Engineer: The target is the flagellar protein FliT from Burkholderia: MHDGEQINHKREAIDRVWNLTKAIKAAGANRDWPEAARLVAERSPLLLAISAPQSAPEWDILRAIYDADQSIMRDAQAAQSELRQTYHGAINAVRNTEQYQRIAQS

The starting antibody Fv, VH and VL, is: VH: EVQLVESGAEVKKPGSSVKVSCKASGYTFEFDAIHWVRQAPGQGLEWMGGIVPDLDVKYYAQKFQGRVTITADESTSTAYMELSSLRSEDTAVYYCARNNLRPSNAMDVWGQGTTVTVSS VL: QSALTQPASVSGSLGQSVTISCTGTSSDVRKNFEVSWYQQHPGKAPNLMIYETTRASGVSNRFSGSKSGNTASLTISGLQAEDEADYYCSSFASSSRYVFGGGTKLTVL

The two are predicted to dock like this:
């Protein structure tokens, strides 16, 4: 397995997911929960398409994303109920996937 | 080249707090984590906690939970570690260290260390 | 008590090889988690030598790392006087804990 192409595609996907996570965090910090929810929906298929982590750095990157989501969830739960419900629905769809749950347990 | 420069040595009384800074220069922002590791005289390395500044995610060693606070200020590229309720056993050199998670979770850049002495 | 077990000391003669072991539980040395090795000379900060089997930039090819099960090994071949130092292993253990071994003092005879 010396295919730079496959490694580059996975790195690129992880980079995109990481940058979307930063944007979700920024939207939450600005209390723009509808935008945060839209960004989560944009991120979901990319996150779920990432193949199982094969290295410690991949596990650590995905774990940091998981931990950020937990922090954003707490912030959303403290916000206005109508805006919180929009975000909470989007993030819970991601959190219920088997892949995401496996990262949480690592 | 990335460098971590820590604040100067501190002498503290028991019961007080210390806040050590760690300024990054040559910093490239993505996938960075900043860790705090201490070393008591004649002893080994002990991980205290860390932060992923991009995502504002913090981790604390259970031994220090409740006494340590780790923060970062991205505008100044500086991380901070504050240890409260100091005891003589907290006398140590306090290192900050970086990993860039893209190649590994190893701590590839270290600060010079900050000596904190707690004496009565 | 450190989470990773290293011998307290090892010694070797100039030009020989030594191996330093680092053993933990499966939660401290995870199958997919890196084990890293640091060299520390007196009065200096630790310096990264090896992560998994990869040498850090500028590190001599006399240093090599391996891992099998819950044990990682650092091998230093062609011992030189400047290799005399303390050596620490570390890993990113379960539950986002970073752990260090107790350290090994290498004496070059």
């Amino acid at each position: 397995m010396h295919d730079g192409e496959q490694i580059n595609h996975k790195r690129e996907a992880i980079d995109r997911v990481w940058n979307l996570t930063k944007a979700i965090k920024a939207a939450g910090a600005n209390r723009d929960w509808p935008e945060a929810a839209r960004l989560v929906a944009e991120r979901s298929p990319l996150l779920l398409a990432i193949s199982a982590p094969q290295s410690a750095p991949e596990w650590d990157i995905l774990r940091a994303i998981y931990d950020a989501d937990q922090s954003i969830m707490r912030d959303a739960q403290a916000a206005q109920s109508e805006l919180r419900q929009t975000y909470h629905g989007a993030i819970n769809a991601v959190r219920n996937t088997e892949q995401y749950q496996r990262i949480a347990q690592s | 080249e990335v460098q971590l420069v820590e604040s100067g040595a501190e002498v503290k009384k028991p019961g007080s707090s210390v806040k050590v800074s760690c300024k990054a220069s040559g910093y490239t922002f993505e996938f960075d984590a900043i860790h705090w590791v201490r070393q008591a005289p004649g002893q080994g390395l002990e991980w205290m906690g860390g932060i992923v500044p991009d995502l504002d995610v913090k981790y604390y060693a259970q031994k220090f939970q409740g006494r340590v606070t780790i923060t970062a200020d991205e505008s100044t590229s500086t991380a901070y570690m504050e240890l409260s309720s100091l005891r003589s056993e907290d006398t140590a050199v306090y290192y900050c260290a970086r990993n860039n998670l893209r190649p590994s979770n190893a701590m590839d850049v270290w600060g010079q260390g900050t000596t904190v002495t707690v004496s009565s | 008590q450190s989470a990773l077990t290293q011998p307290a000391s090892v010694s070797g003669s100039l030009g020989q090889s030594v191996t330093i072991s680092c053993t933990g539980t499966s939660s401290d040395v995870r199958k997919n988690f890196e084990v890293s090795w640091y060299q520390q000379h007196p009065g200096k900060a630790p310096n990264l030598m090896i992560y998994e089997t990869t040498r850090a930039s500028g590190v001599s090819n006399r240093f090599s790392g391996s891992k099998s099960g819950n044990t990682a090994s650092l091998t230093i071949s062609g011992l030189q006087a400047e290799d005399e130092a303390d050596y620490y292993c570390s890993s990113f253990a379960s539950s986002s804990r970073y752990v260090f071994g107790g350290g090994t003092k290498l004496t070059v005879l």

Analyst: All structures and binding effects here are predictions, not measurements, and may be mistaken.

Engineer: Numbering sequentially along each chain, VL Asn32 only grazes FliT Ser55, Ala56 and Trp59. Would the antibody bind better or worse after VL p.Asn32Ser?

Analyst: Far worse, the prediction says. The variant has no reliable placement on FliT, and such faint original contacts do not explain so large a drop.

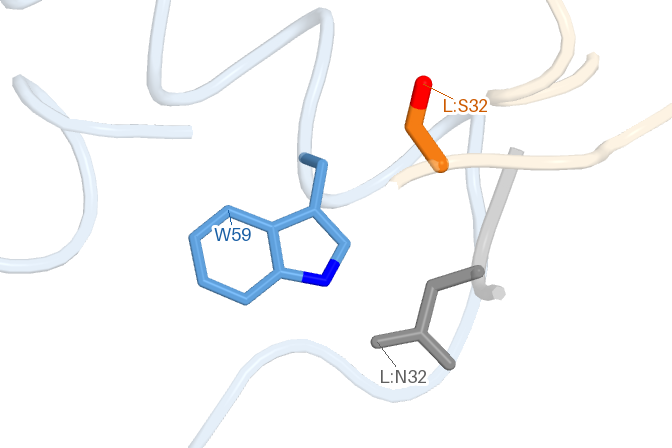
VL p.Asn32Ser overlaid on the starting pose near FliT Trp59, with the old side chain gray, the new one orange and the target blue. Throughout, dashed lines are the polar contacts of just the one model drawn; a bond that most other predictions lack is treated as absent in the text.

Engineer: VL Phe92 rests against FliT Asp60. If we introduce VL p.Phe92Arg, should we expect improvement?

Analyst: No, expect a decline. Arginine could in principle pair with aspartate, but in this background no dependable binding arrangement emerges, so the cause is unclear.

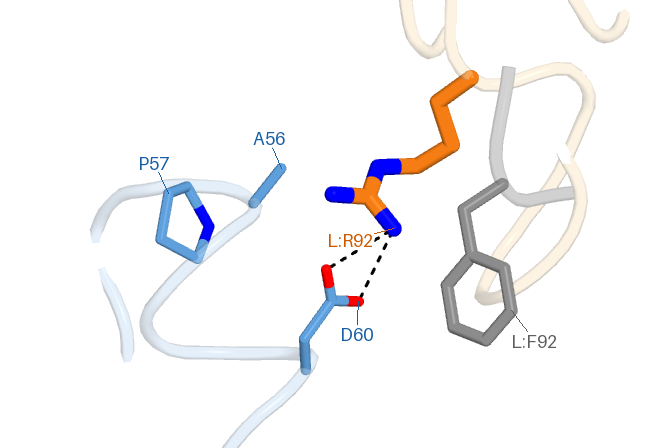
VL p.Phe92Arg beside FliT Ala56, Pro57 and Asp60.

Engineer: VH Phe31 lies against FliT Asp15, Trp18 and Ile61, and VH Val57 against FliT Asp67 and Ala68. Does VH p.Phe31Lys + VH p.Val57Ser improve complementarity?

Analyst: No, predicted binding worsens sharply, and the new contacts are uncertain. Trading two nonpolar side chains for polar ones probably removes useful packing against the helices, though neither replacement can be blamed alone.

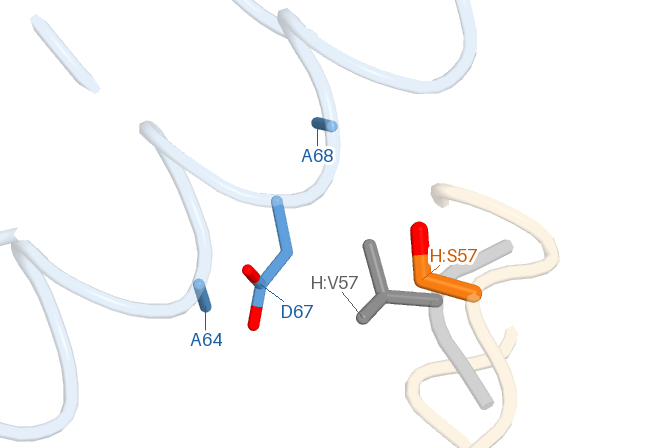
VH p.Val57Ser overlaid on the starting pose, with FliT Ala64, Asp67 and Ala68.

Engineer: VH Asp54 hydrogen-bonds to FliT Trp18 and forms a salt bridge with its Lys22. VH Arg102 pairs with FliT Asp15 while touching the target's like-charged Arg11. Would the Fv bind better or worse after VH p.Asp54Leu + VH p.Arg102Glu?

Analyst: Much worse, as modelled, with no trustworthy complex. Leucine cannot make a salt bridge and glutamate may repel FliT Asp15, so either could contribute.

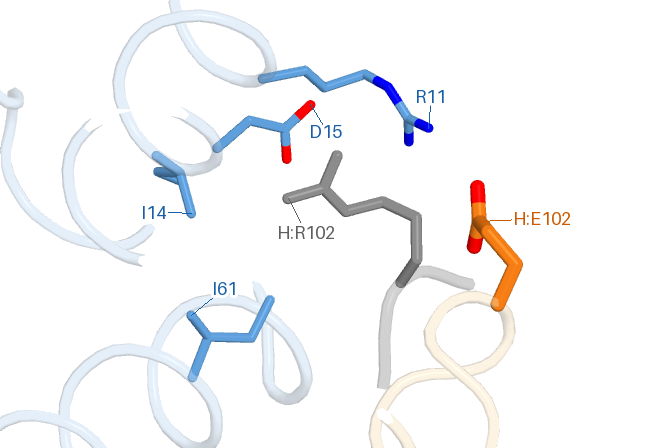
VH p.Arg102Glu overlaid on the starting pose, with FliT Arg11, Ile14, Asp15 and Ile61.

Engineer: VL Phe33 sits against FliT Ala56 and Trp59. Should we expect a gain from VL p.Phe33Ile?

Analyst: No, expect a steep decline, with the antibody's position left unresolved. Isoleucine is also hydrophobic, which suggests that shape matters: a flat ring may cover the target's tryptophan better than a branched chain does.

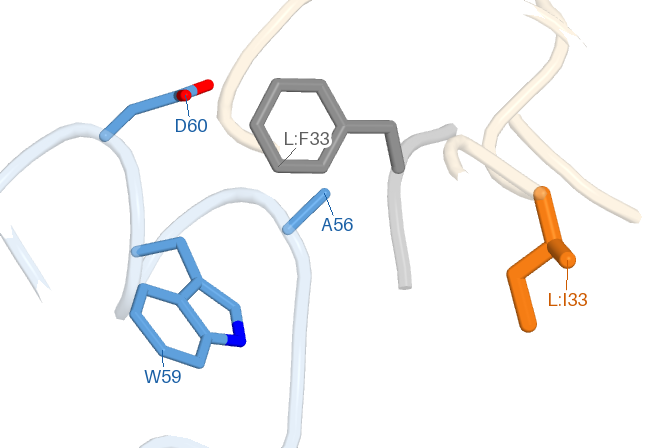
VL p.Phe33Ile overlaid on the starting pose, with FliT Ala56, Trp59 and Asp60.

Engineer: VH Tyr59 both leans on FliT Asp67 and hydrogen-bonds to it. Does VH p.Tyr59Asp improve the fit?

Analyst: No, computed binding is far poorer, and no convincing arrangement appears. The replacement removes a hydrogen-bond donor and probably brings a negative charge close to the target's own.

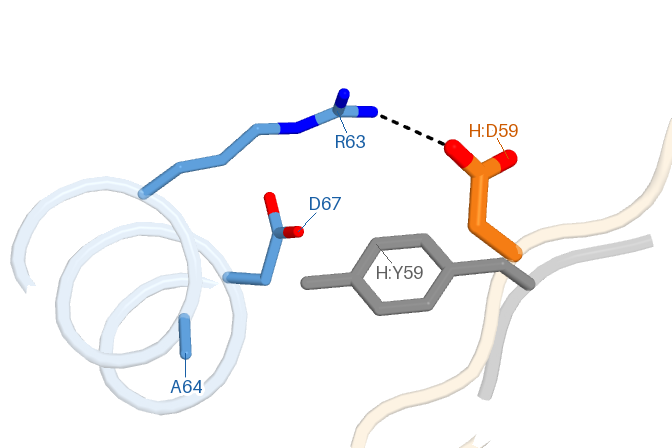
VH p.Tyr59Asp beside FliT Arg63, Ala64 and Asp67.

Engineer: VL Arg30 has no consistent contact with FliT. Would the antibody bind better or worse after VL p.Arg30Thr?

Analyst: Far worse in the prediction, so the starting sequence remains the working design. The variant cannot be placed reliably, and contacts offer no explanation. The arginine might matter for loop shape or overall charge.

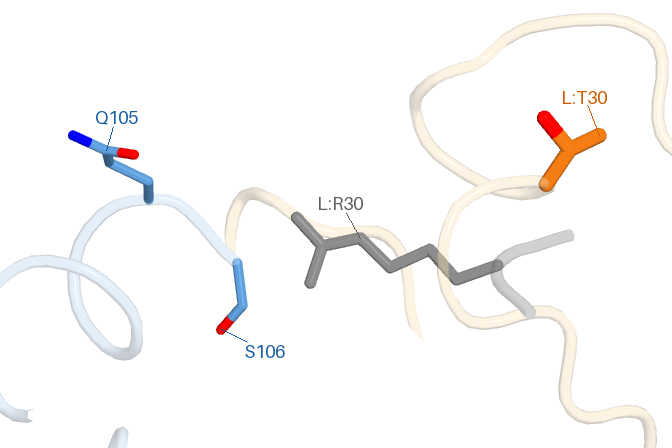
VL p.Arg30Thr overlaid on the starting pose, with FliT Gln105 and Ser106.

Engineer: VH Pro103, in CDR-H3, just brushes FliT Pro57. If we introduce VH p.Pro103Leu, should the binder improve?

Analyst: Yes, improvement is expected, and this becomes the working design. Leucine also only brushes FliT Pro57, but nearby VH Leu101 gains packing against FliT Trp18 and Asp60. Meanwhile VH Arg102 eases off FliT Arg11, and VL Phe92 off FliT Asp60. Proline restricts the backbone, so removing it may let the loop settle more favorably.

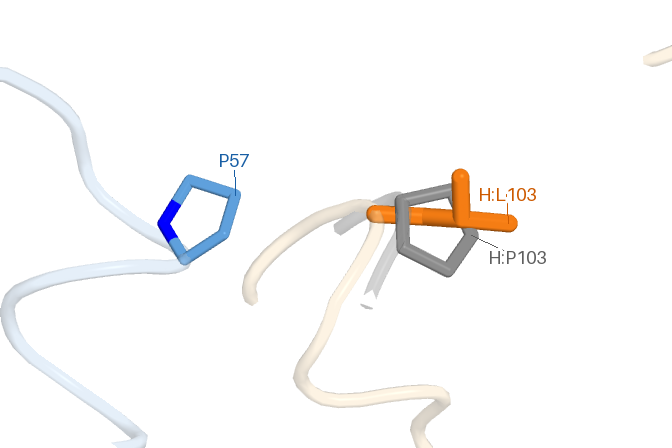
VH p.Pro103Leu beside FliT Pro57.

Engineer: VL Phe92 now hardly reaches FliT Asp60. Does VL p.Phe92Arg improve complementarity in this setting?

Analyst: Yes, predicted binding improves, and the replacement is kept. The arginine forms a salt bridge with FliT Asp60, and VL Ser96 gains a hydrogen bond to FliT Asp67. This apparently outweighs losing the VH Asp54 bridge to FliT Lys22, the VH Asn105 bond to FliT Asp60 and the VL Glu34 packing against FliT Ala56. The same replacement is unfavorable alongside VH Pro103, so its value seems to depend on CDR-H3.

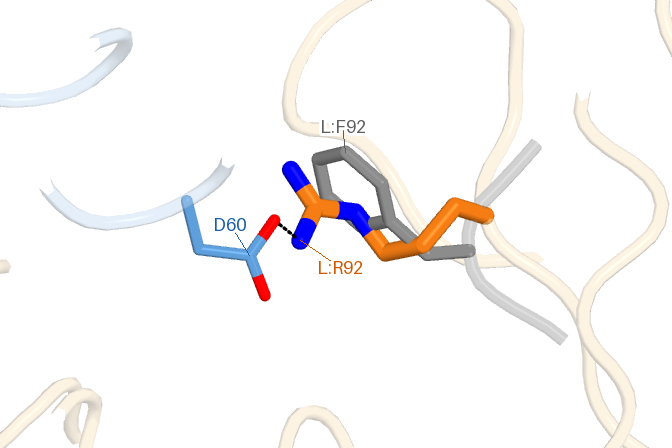
VL p.Phe92Arg beside FliT Asp60.

Engineer: That leaves VL Glu34 skimming FliT Ala56. Would the design bind better or worse after VL p.Glu34Phe?

Analyst: Neither, predicted binding is similar, and the working design stands. The ring does settle against FliT Ala56, but covering so small a side chain may bring little benefit.

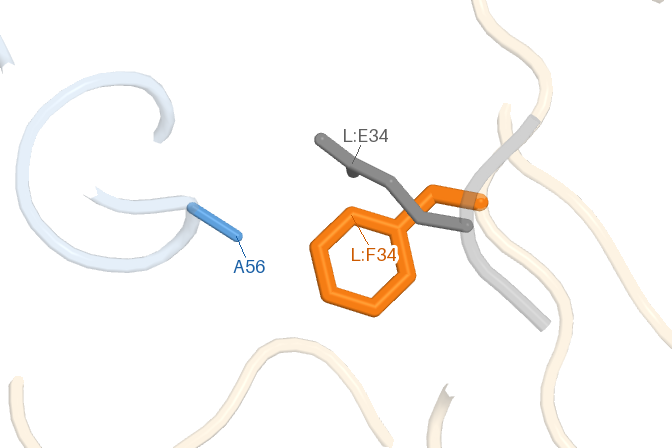
VL p.Glu34Phe beside FliT Ala56.

Engineer: VH Leu103 lightly touches FliT Pro57, and VL Ser95 has no regular partner on the target. Should we expect improvement from VH p.Leu103Glu + VL p.Ser95Asn?

Analyst: Yes, a gain is expected, and both join the working design. VH Glu103 makes a salt bridge with FliT Arg11, and VL Asn95 hydrogen-bonds to FliT Arg63. The VH Asp54 bridge and VH Asn105 bond return, and VL Asn32 meets FliT Trp59, while the VL Ser96 bond goes. Giving both target arginines polar partners probably helps, but the credit cannot be divided.

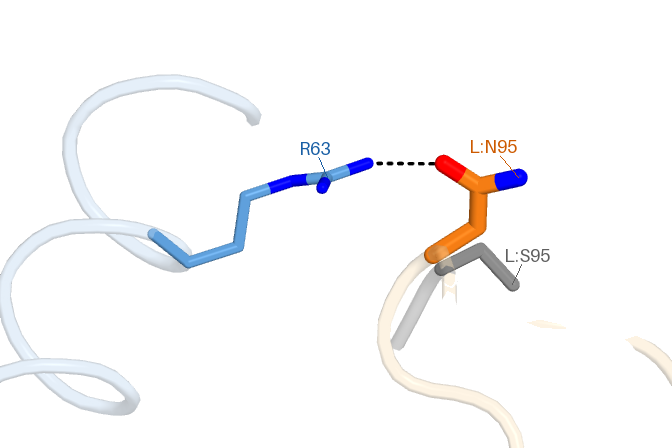
VL p.Ser95Asn beside FliT Arg63.

Engineer: VH Tyr59 still packs and bonds with FliT Asp67, and VL Glu34 again rests on FliT Ala56. Does VH p.Tyr59Gln + VL p.Glu34Phe improve the interface?

Analyst: No, modelled binding worsens. Glutamine keeps the hydrogen bond without the packing, while phenylalanine contacts FliT Ala56 and Trp59. VH Asn105 also reaches that alanine, but VH Asp54 and framework VH Glu74 lose their bridges to FliT Lys22, and VH Leu55 leaves FliT Ile65. Losing the tyrosine ring may loosen CDR-H2, though this pair does not isolate that effect.

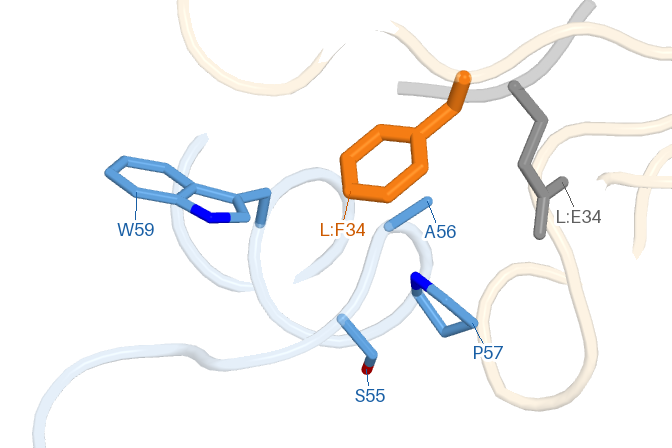
VL p.Glu34Phe beside FliT Ser55, Ala56, Pro57 and Trp59.

Engineer: With VL Glu34 against FliT Ala56, would the antibody bind better or worse after VL p.Glu34Tyr alone?

Analyst: Worse, by the prediction. Tyrosine keeps that contact and VL Arg92 adds packing against FliT Asp60, but VH Asn105 loses its bond to that aspartate and VL Phe33 comes off FliT Trp59. With phenylalanine neutral earlier, the extra hydroxyl or the changed background may be what unsettles the neighbors.

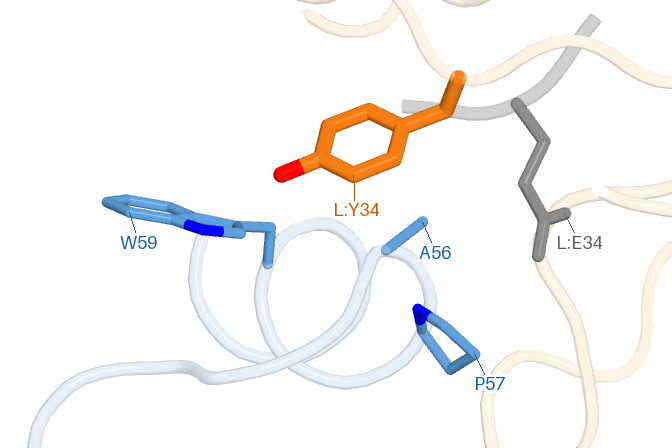
VL p.Glu34Tyr beside FliT Ala56, Pro57 and Trp59.

Engineer: VH Arg102 bridges to FliT Asp15 and touches FliT Ile61 and the similarly charged Arg11. If we introduce VH p.Arg102Asn, should we expect a stronger binder?

Analyst: No, expect a weaker one. Asparagine hydrogen-bonds to FliT Arg11, but FliT Asp15 loses both its salt bridge and its contact with VH Phe31. The VH Glu103 bridge to FliT Arg11 also disappears. The long, positive side chain seems worth more than any repulsion it brings.

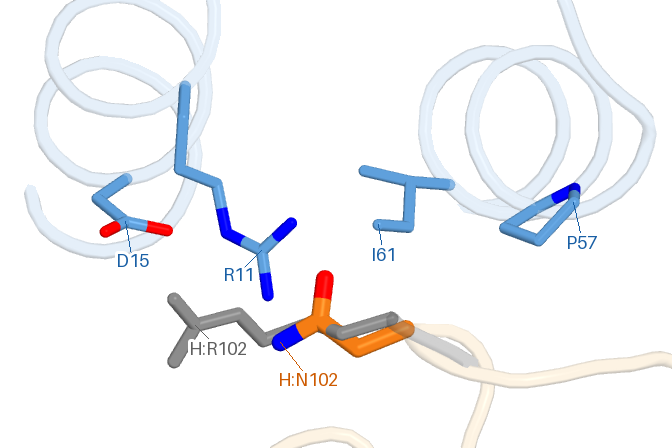
VH p.Arg102Asn among FliT Arg11, Asp15, Pro57 and Ile61.

Engineer: Alongside those VH Arg102 contacts, VH Asn105 hydrogen-bonds to FliT Asp60. Does VH p.Arg102Asp + VH p.Asn105Gly improve complementarity?

Analyst: No, predicted binding declines. The new aspartate pairs with FliT Arg11 and touches FliT Ile61, while glycine makes no lasting contact. VH Glu103 loses its own bridge to that arginine, so one acid may merely displace another. VH Phe31 also leaves FliT Asp15, and VL Asn32 leaves FliT Trp59. Either replacement could be responsible.

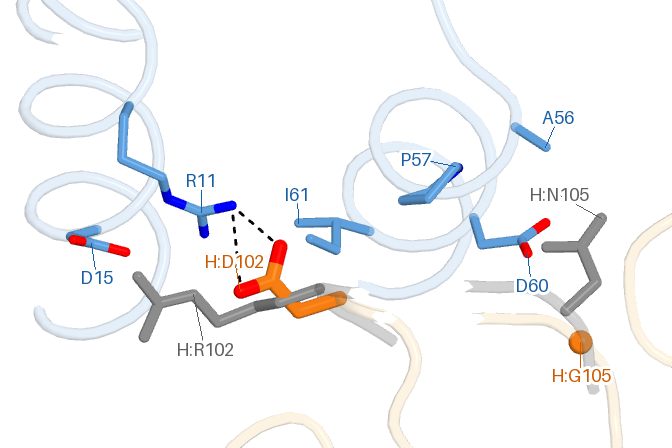
VH p.Arg102Asp + VH p.Asn105Gly among FliT Arg11, Asp15, Ala56, Pro57, Asp60 and Ile61.

Engineer: VL Lys31 makes no persistent target contact, and VL Asn32 lies against FliT Trp59. Would the Fv bind better or worse after VL p.Lys31Gln + VL p.Asn32Ser?

Analyst: Worse, as computed. Neither new residue engages FliT consistently. VL Arg30 gains a bridge to FliT Asp60, but VH Asn105 loses its bond there, VL Phe33 leaves FliT Trp59, and VH Arg102 stops packing against FliT Arg11. The earlier result for serine alone hints that VL Asn32 helps position CDR-L1, without clearing the other replacement.

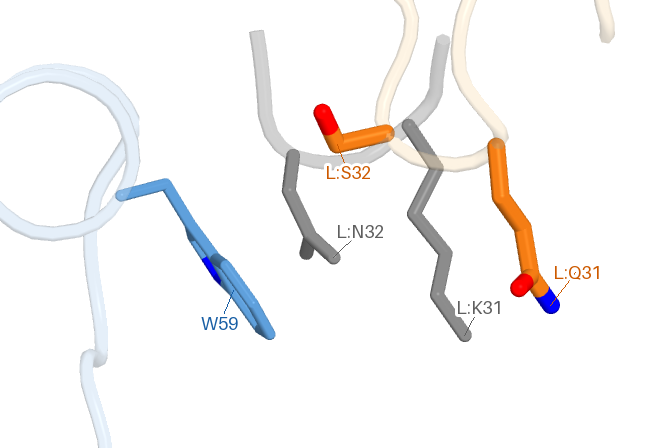
VL p.Lys31Gln + VL p.Asn32Ser near FliT Trp59.

Engineer: VL Tyr98 makes only glancing contact with FliT Asp60. Should we expect VL p.Tyr98Arg to help?

Analyst: No, expect no meaningful change, so tyrosine stays. The arginine bridges to FliT Asp60, while VH Asn105 gains packing against FliT Ala56 and Asp60 and a hydrogen bond to the alanine's backbone. VL Arg92 already pairs with that aspartate, so another positive partner may be redundant.

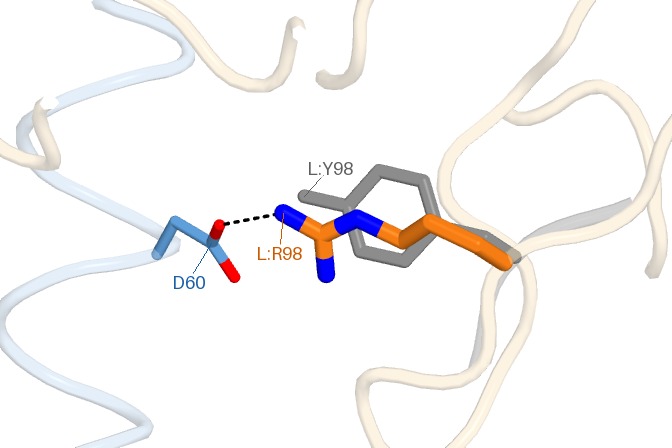
VL p.Tyr98Arg beside FliT Asp60.

Engineer: VH Tyr59 retains its hydrogen bond and packing with FliT Asp67. Does VH p.Tyr59Val improve the fit?

Analyst: No, predicted binding worsens greatly. Valine has no stable contact with FliT. Although VL Ser96 bonds to FliT Asp67, the VH Asp54 and VH Glu103 salt bridges vanish, as does VL Asn32 packing against FliT Trp59. Together with the aspartate and glutamine variants, this suggests that the position needs both tyrosine's ring and its hydroxyl.

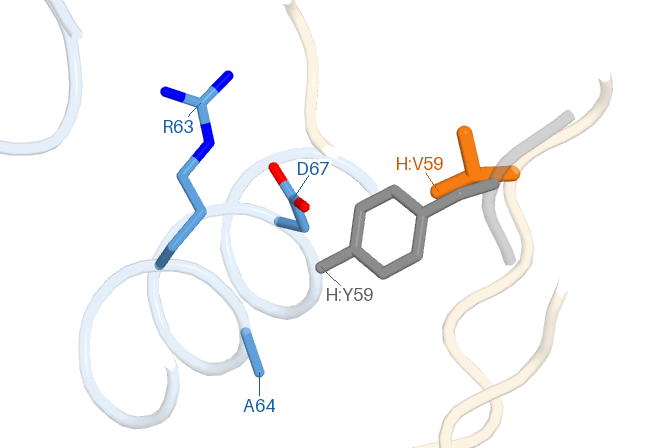
VH p.Tyr59Val beside FliT Arg63, Ala64 and Asp67.

Engineer: Which design ranks highest overall?

Analyst: The one that differs from the start by VH p.Pro103Glu + VL p.Phe92Arg + VL p.Ser95Asn. It is predicted to bind far better than the start, with a confidently modelled interface. Its sequence is: VH: EVQLVESGAEVKKPGSSVKVSCKASGYTFEFDAIHWVRQAPGQGLEWMGGIVPDLDVKYYAQKFQGRVTITADESTSTAYMELSSLRSEDTAVYYCARNNLRESNAMDVWGQGTTVTVSS VL: QSALTQPASVSGSLGQSVTISCTGTSSDVRKNFEVSWYQQHPGKAPNLMIYETTRASGVSNRFSGSKSGNTASLTISGLQAEDEADYYCSSRASNSRYVFGGGTKLTVL

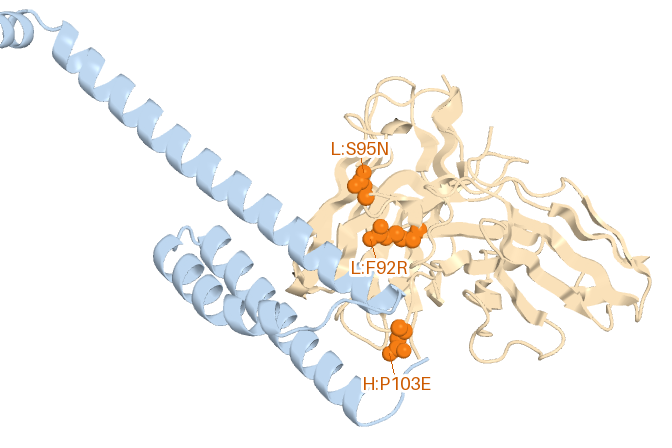
The whole final complex, with FliT pale blue, the antibody pale orange and the side chains that differ from the start as orange spheres.

Engineer: What does this target want from a binder?

Analyst: The predictions favor nonpolar cover for FliT Trp18 and the helical surface from Ile61 to Ala68, supplied by VH Phe31, Val52, Leu55, Val57 and Leu101. They also favor an aromatic ring at VL 33 against FliT Trp59, and tyrosine at VH 59 for FliT Asp67.

Around that packing, they favor matched polar partners: acids at VH 54 and 74 for FliT Lys22, arginine at VH 102 for FliT Asp15, glutamate at VH 103 for FliT Arg11, and asparagine at VL 95 for FliT Arg63. FliT Asp60 takes VH Asn105 and VL Arg92, with the arginine helping only once VH Pro103 is replaced.

They argue against shrinking VH Tyr59 or VL Phe33, giving up the charge of VH Arg102, or assuming that VL Arg30 and Asn32 are dispensable because they show little contact. A ring at VL 34 or a further arginine for FliT Asp60 brings no predicted gain.